Substitutions in a minibinder against a Nostocales TPR repeat-containing protein

The target is a TPR repeat-containing protein from Nostocales.

Target sequence: MDIYQLKKKADICLQQDDFTTAISIYEQCLDLTPDHITLFWYLGLSWLLLVDAEKCHEVWLSGFANREFADDNEALSEFIDFLKKQSQEYLNIRKYAIAQKIYEAILEWDDSQAEVYYNLGYAIANQGDLETDISYWETVVQIQHVNYVCIATDRC

Starting minibinder sequence: MEAIFERVAEIVRSKPVTPQGGIEAIEEVLQLIREEGIEDEEDQREIARRFYQAVDEHEEAAR

Structure prediction before any mutation:
Amino acid sequence: MDIYQLKKKADICLQQDDFTTAISIYEQCLDLTPDHITLFWYLGLSWLLLVDAEKCHEVWLSGFANREFADDNEALSEFIDFLKKQSQEYLNIRKYAIAQKIYEAILEWDDSQAEVYYNLGYAIANQGDLETDISYWETVVQIQHVNYVCIATDRC
Amino acid sequence: MEAIFERVAEIVRSKPVTPQGGIEAIEEVLQLIREEGIEDEEDQREIARRFYQAVDEHEEAAR
């Protein structure tokens, strides 16, 4: 089975909430292509969803350490966009607890995006924990206000 | 409180079905809470429940 087919199998396992199998297969993919940064992102995501934050953190940091030529800011932006896409996909299929974990992980890397706080609040509310939602509403508005000021003054 | 819940739903429906629209609606609902002097935490939680219920209904209607 080539690397493309192996990764596709891992992606299917991840989508089926078989995180242990997904981890095993993503590790095999990395043995074959150890410099492919997105494999670290999927592997770390699989550890995050298996509720092993320490393994997740180690894996994601390893991915950045193996990046050969990327601008660090560009690599971080691509990583955040990946996580936002993943969390949105889970949100769309009403896997709110999973989406919440991913949004919380995003905020550890980039806490400046009002959309992430809004979607986190939405995910938490759909699980019945509204105290956390209210704590984020003022933050959402505050971040949005800063963004408007940056745009209006052409300064960020 | 029923009048407030209806205003919350109206605010939500007046915005685009996007995260940015949801953020704008939150800003207006926070202003409504402030103007109405709603300080009770349970009342605020119920307003939040009605907000997200309205968001779900707004998204469903747009499909």
């Amino acid at each position: 089975m080539d690397i493309y087919q192996l990764k596709k199998k891992a992606d299917i396992c991840l989508q089926q909430d078989d995180f242990t199998t997904a981890i095993s297969i993503y590790e095999q993919c990395l043995d074959l292509t150890p410099d492919h940064i997105t494999l670290f992102w999927y592997l770390g995501l699989s550890w995050l969803l298996l509720v092993d934050a320490e393994k997740c953190h180690e894996v994601w940091l390893s991915g950045f350490a193996n990046r050969e030529f990327a601008d660090d800011n560009e690599a971080l932006s691509e990583f955040i966009d990946f996580l936002k896409k993943q969390s949105q996909e889970y949100l769309n299929i009403r896997k709110y607890a999973i989406a919440q974990k991913i949004y919380e992980a995003i905020l550890e890397w980039d806490d400046s995006q009002a959309e992430v706080y809004y979607n986190l609040g939405y995910a938490i509310a759909n699980q019945g924990d509204l105290e956390t939602d209210i704590s984020y509403w003022e933050t959402v508005v505050q971040i949005q206000h800063v963004n408007y000021v940056c745009i209006a003054t052409d300064r960020c | 409180m029923e009048a407030i819940f209806e205003r919350v739903a109206e605010i939500v429906r007046s915005k685009p079905v996007t995260p940015q629209g949801g953020i704008e609606a939150i800003e207006e609902v926070l202003q409504l809470i402030r103007e109405e002097g709603i300080e009770d935490e349970e009342d605020q939680r119920e307003i939040a429940r009605r907000f997200y219920q309205a968001v779900d209904e707004h998204e469903e209607a747009a499909r």

All structures here are computed, and each effect on binding is a prediction drawn from the modelled interface rather than a measurement.

Trial 1. Changing binder Gln44 to Asn is predicted to leave binding about the same. This helix 3 residue only grazes target Ile134, and the shorter amide does likewise. Elsewhere, binder Arg45 gains a contact with target Leu130, while binder Tyr52 loses one with target Gly121 and binder Arg63 parts from target Arg94. These shifts bring no clear advantage, so the starting design remains the parent sequence, on which the next substitution is made.

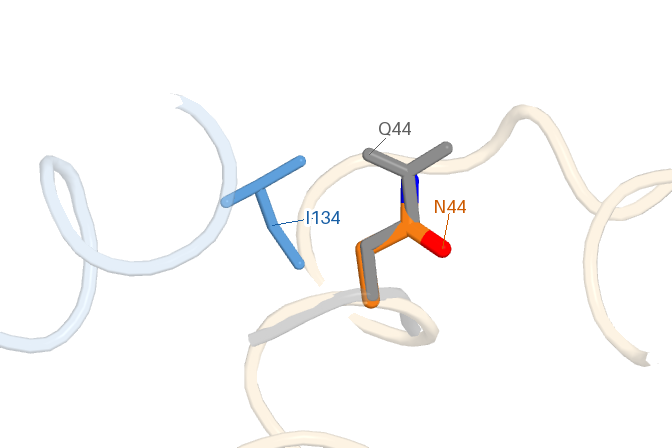
Gln44 to Asn beside target Ile134, with the old side chain in gray, the new one in orange and the target in blue. These views use one predicted model apiece and draw its polar contacts as dashes; some don't hold up in repeat predictions, and the text doesn't count them.

Trial 2. Binder Ile26 to Phe gives a large predicted loss. From helix 2, the isoleucine rests against the aromatic rings of target Tyr118 and Trp137. The variant cannot be placed reliably on the target, so its contacts are unknown, but a rigid phenyl ring may be too bulky for this space. Ile26 stays.

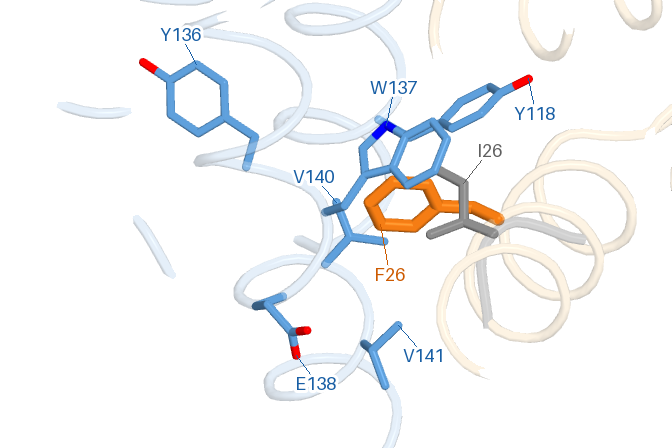
Ile26 to Phe, with the variant laid onto the earlier design's pose, near target Tyr118, Trp137, Val140 and Val141.

Trial 3. Binder Gly22 to Val, also in helix 2, is predicted to diminish binding. Glycine only brushes target Tyr118, whereas valine makes full contact with it. However, binder Ile23 loses target Ala114 and Tyr118, and binder Pro19 loses target Glu115. The added side chain probably props this end of the helix away from the surface, a cost that new contacts from binder Arg45 and Tyr52 do not seem to repay. Glycine is retained.

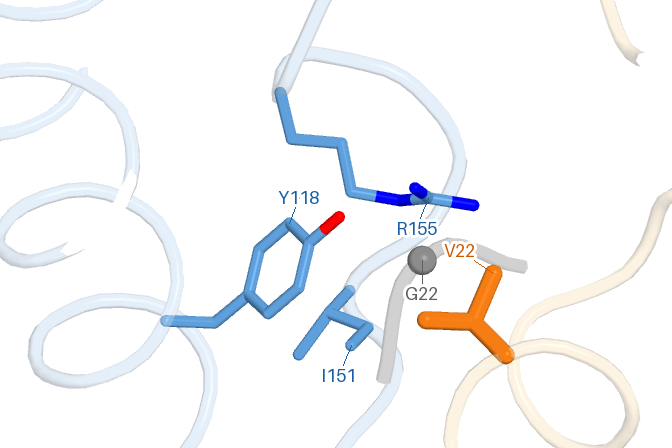
Gly22 to Val, shown with target Tyr118, Ile151 and Arg155.

Trial 4. At the binder's C-terminus, Arg63 to Met is predicted to be harmless, though it brings no gain. The arginine sits in a loop near target Arg94, another positive charge. Methionine removes that pairing but finds no lasting contact of its own. Repulsion at a mobile chain end may cost little in the first place, and the parent sequence is unchanged.

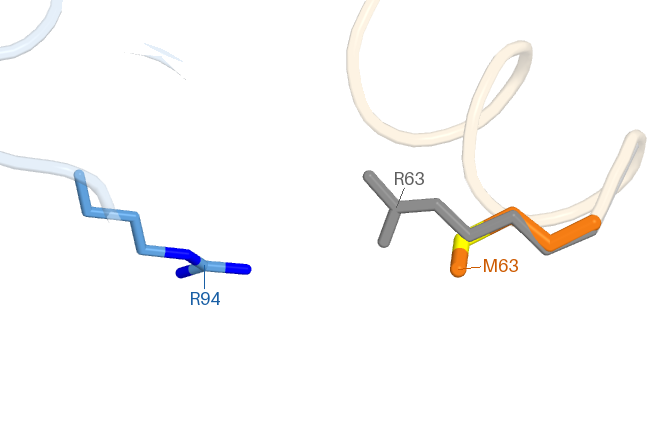
Arg63 to Met, shown with target Arg94.

Trial 5. Two substitutions together, Pro19 to Ala and Ala48 to Thr, make a better predicted binder. In helix 2, binder Ala19 keeps proline's contact with target Glu115 and also meets target Tyr118. In helix 3, binder Thr48 stays against target Trp137 and extends to target Asp133. Threonine offers both a methyl and a hydroxyl, which may suit a spot bordered by a ring and an acid, while alanine may relax the local backbone. Their contributions cannot be separated, and both enter the parent sequence.

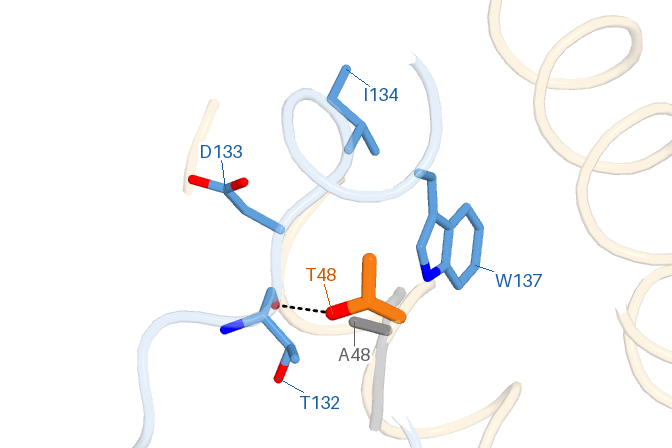
Ala48 to Thr beside target Thr132, Asp133, Ile134 and Trp137.

Trial 6. With Leu30 to Met in helix 2, the binder is predicted to bind more weakly. Leucine lies against target Ile134, Trp137 and Glu138. Methionine keeps Trp137 and Glu138 but trades Ile134 for target Val141. Both side chains are hydrophobic, so shape is the likely difference: branched leucine may fill this patch better than a flexible, unbranched chain. Leu30 is kept.

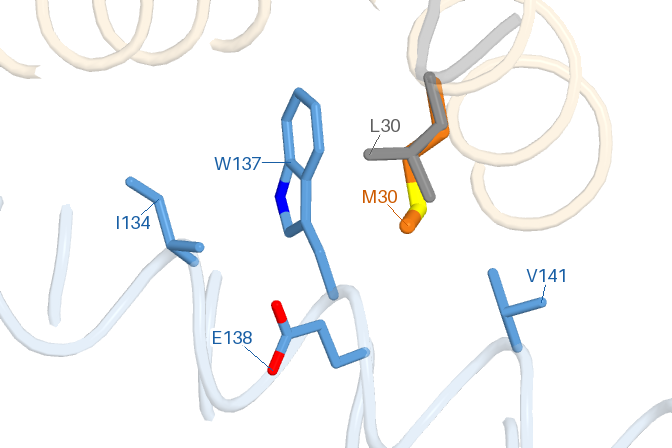
Leu30 to Met among target Ile134, Trp137, Glu138 and Val141.

Trial 7. Binder Ile26 to Thr is predicted to be harmful. Threonine still touches target Tyr118 and Trp137, but it brings less nonpolar surface and a hydroxyl that is probably costly to bury. Elsewhere, binder Ala19 loses target Tyr118 and binder Gln44 loses target Ile134, although binder Arg49 gains target Leu130. Together with the phenylalanine result, this suggests that position 26 prefers a medium-sized aliphatic residue, and isoleucine remains.

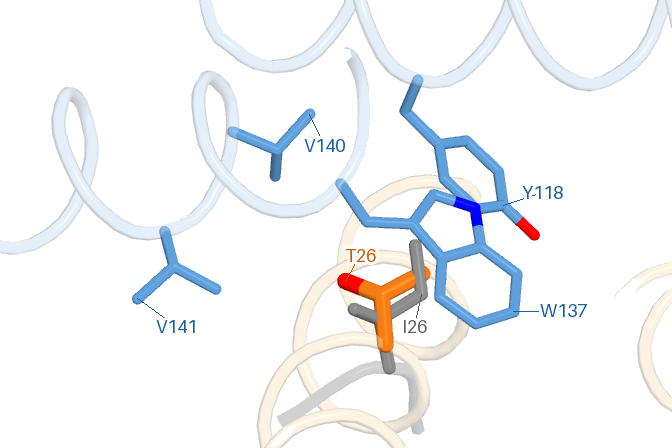
Ile26 to Thr near target Tyr118, Trp137, Val140 and Val141.

Trial 8. Pairing Glu27 to Asp with Gln44 to Leu yields a much poorer predicted binder. In helix 2, the shortened acid still reaches target Val141. In helix 3, binder Gln44 lies against target Ile134 in the parent sequence, whereas leucine makes no consistent contact with the target. These modest changes do not explain so large a loss, and neither substitution can be blamed alone. Both are dropped.

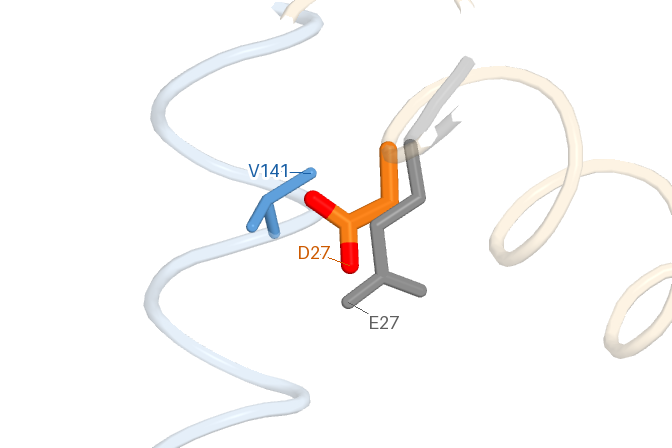
Glu27 to Asp beside target Val141.

Trial 9. In binder helix 3, Ile47 to Phe combined with Tyr52 to Phe is predicted to diminish binding sharply. Ile47 has no regular target partner, and Phe47 only skims target Trp137. Binder Phe52 keeps tyrosine's contacts with target Gly121, Tyr122 and Ala125 and adds Tyr118, but it loses both the packing and the hydrogen bond with Trp137. The missing hydroxyl, the extra bulk at position 47 or both could be responsible. Neither substitution is adopted.

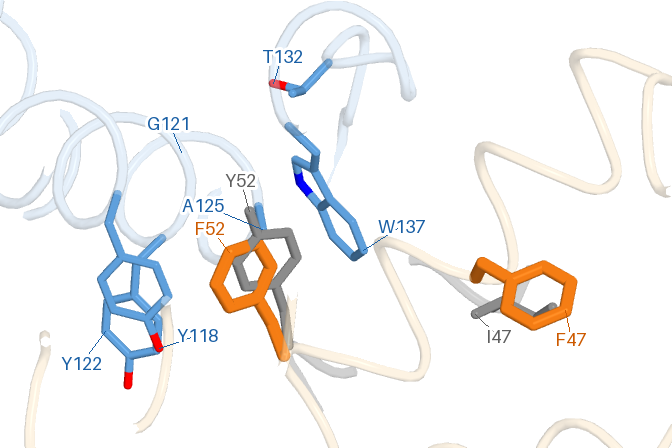
Tyr52 to Phe and Ile47 to Phe, with target Tyr118, Gly121, Tyr122, Ala125 and Trp137.

Trial 10. Binder Ile23 to Asn and Ile26 to Met, both in helix 2, produce a large predicted loss. Ile23 spans target Ala114, Tyr118, Val140 and Gln144, while asparagine retains only Gln144, to which it forms a hydrogen bond. Binder Met26 holds on to target Trp137 but lets go of Tyr118. The new hydrogen bond apparently cannot replace so much nonpolar packing, though each substitution's share is unknown. Both isoleucines stay.

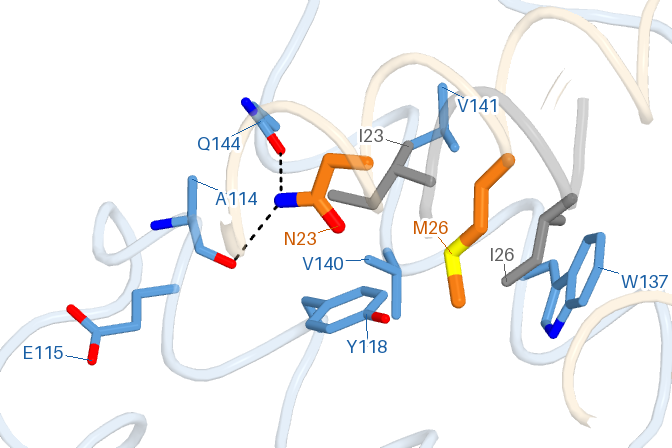
Ile23 to Asn and Ile26 to Met, with target Ala114, Tyr118, Trp137, Val140 and Gln144.

Trial 11. Binder Asp56 to Ser, in helix 3, is predicted to boost binding. Aspartate forms a salt bridge with target Arg94 and a hydrogen bond with target Tyr122. Serine gives up the salt bridge, keeps the bond to Tyr122 and adds one to target Asn126. A small neutral hydroxyl is easier to strip of water than a carboxylate, which may be why the exchange pays. Ser56 joins the parent sequence.

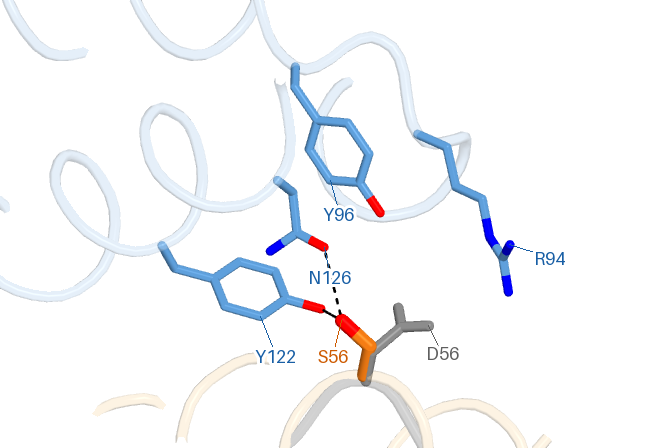
Asp56 to Ser near target Arg94, Tyr96, Tyr122 and Asn126.

Trial 12. Made alone, binder Tyr52 to Phe is predicted to be very harmful. The ring still sits among target Gly121, Tyr122, Ala125, Thr132 and Trp137, and binder Thr48 even gains a contact with Thr132. What disappears is the hydrogen bond to Trp137. Because the two residues differ only by a hydroxyl, this comparison points to that bond as a key interaction, and its removal could account for the loss in trial 9. Tyrosine is retained.

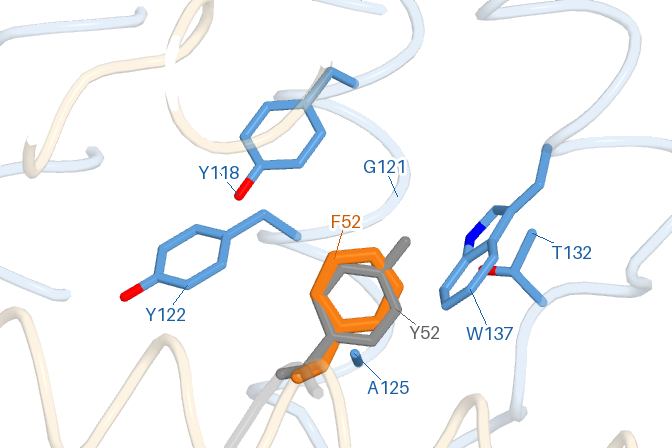
Tyr52 to Phe among target Gly121, Tyr122, Ala125, Thr132 and Trp137.

Trial 13. A binder carrying Gln44 to Met and Phe51 to Leu in helix 3 is predicted to bind far more weakly. Methionine preserves the contact with target Ile134. Binder Phe51 bridges target Tyr118 and Trp137, but leucine reaches only Trp137. Binder Ser56 also loses its hydrogen bonds to the target and binder Leu30 loses target Glu138, while binder Arg49 picks up target Leu130. Removing the aromatic bridge is a plausible cause, although the pairing leaves this unproven. The parent sequence stands.

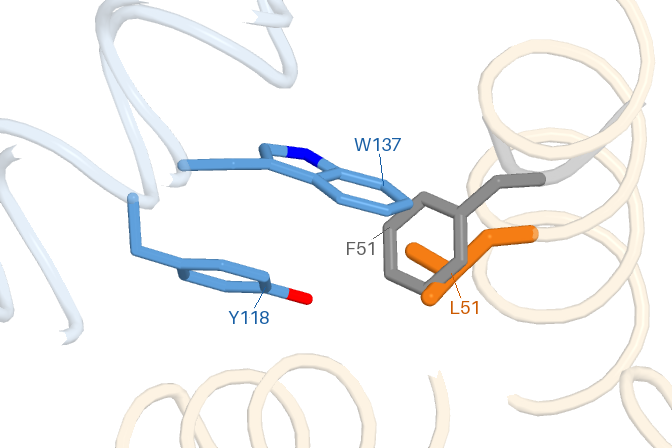
Phe51 to Leu beside target Tyr118 and Trp137.

Trial 14. Binder Ile23 to Lys is predicted to diminish binding greatly. The isoleucine nestles against target Ala114, Tyr118, Val140 and Gln144, a largely nonpolar patch. No dependable binding arrangement emerges for the variant, so there are no new contacts to compare. A reasonable inference is that the patch cannot accommodate a long, charged side chain. Ile23 is kept.

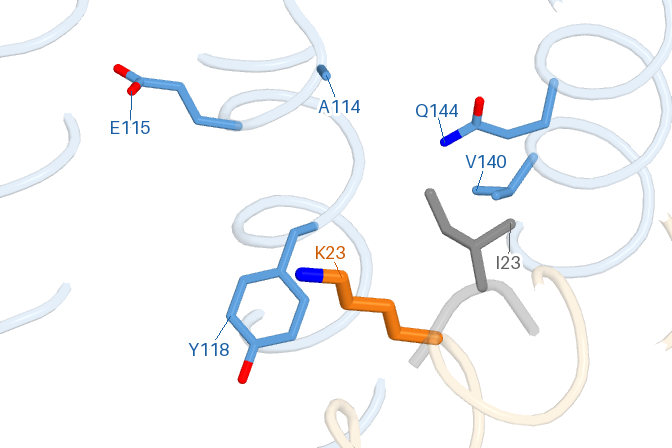
Ile23 to Lys, shown with target Ala114, Glu115, Tyr118, Val140 and Gln144.

Trial 15. Ala19 to Gly together with Tyr52 to Phe makes a far poorer predicted binder. Binder Ala19 touches target Glu115 and Tyr118, whereas glycine has only a glancing contact with Tyr118. Binder Phe52 again lacks the hydrogen bond to target Trp137, and it exchanges target Gly121 and Thr132 for Tyr118. Binder Val17 gains a backbone hydrogen bond to target Tyr118, while binder Ser56 loses its bond to target Tyr122. Since Tyr52 to Phe alone gives a large predicted loss, the effect of glycine is unclear. Both are discarded.

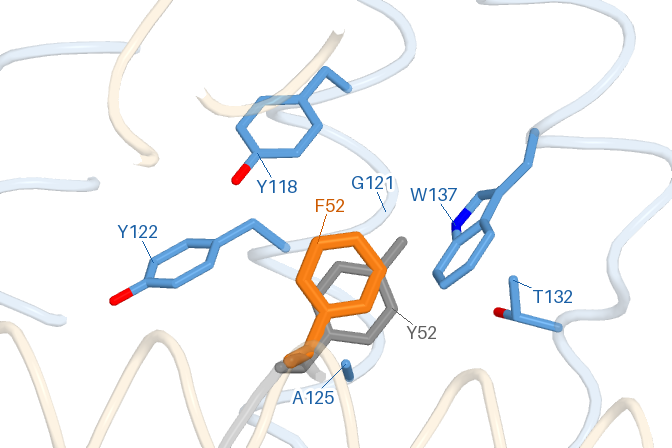
Tyr52 to Phe near target Tyr118, Tyr122, Ala125 and Trp137.

Trial 16. Binder Val55 to Ala, in helix 3, brings a predicted gain. Both side chains rest against target Tyr122. Elsewhere, binder Ala19 loses target Tyr118, and binder Ser56 and Glu59 lose their hydrogen bonds to Tyr122, so the contacts do not explain the improvement. Alanine favors helices more than valine does and may sit more comfortably beside the ring. Ala55 is carried forward.

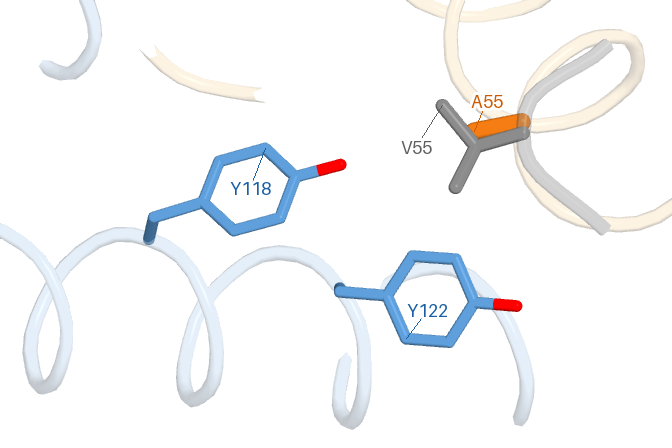
Val55 to Ala, shown with target Tyr118 and Tyr122.

The best design overall combines Pro19 to Ala, Ala48 to Thr, Val55 to Ala and Asp56 to Ser. It is predicted to bind much more tightly than the starting design, and its interface is modelled with confidence.

Final minibinder sequence: MEAIFERVAEIVRSKPVTAQGGIEAIEEVLQLIREEGIEDEEDQREITRRFYQAASEHEEAAR

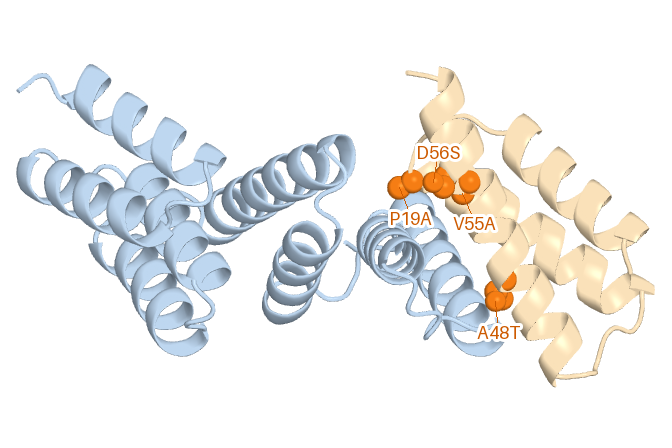
The whole final complex, with the target in pale blue, the binder in pale orange and the side chains that differ from the start as orange spheres.

The predictions favor a binder whose helices 2 and 3 cover target Tyr118 and Trp137 with closely fitted nonpolar side chains. In helix 2, this means branched aliphatic residues: Ile23, Ile26 and Leu30, with glycine leaving room at position 22. In helix 3, the clearest preference is for Tyr52, with its hydrogen bond to target Trp137. Binder Phe51 probably helps by spanning both target rings, although it is tested only in a pair.

Around this core, the predictions favor small binder residues: alanine at 55 against target Tyr122, serine at 56 bonding to target Asn126, and Ala19 and Thr48 taken together. The final model also has a hydrogen bond from binder Gln20 to target Gln144 and a salt bridge from binder Glu60 to target Arg94, neither tested by substitution. Binder positions 44 and 63 accept asparagine and methionine, respectively, without predicted benefit.

For predicted affinity, the changes to avoid in the binder are charge or polarity in place of Ile23 or Ile26, extra bulk at 22 or 26, methionine at 30, and removal of the Tyr52 hydroxyl.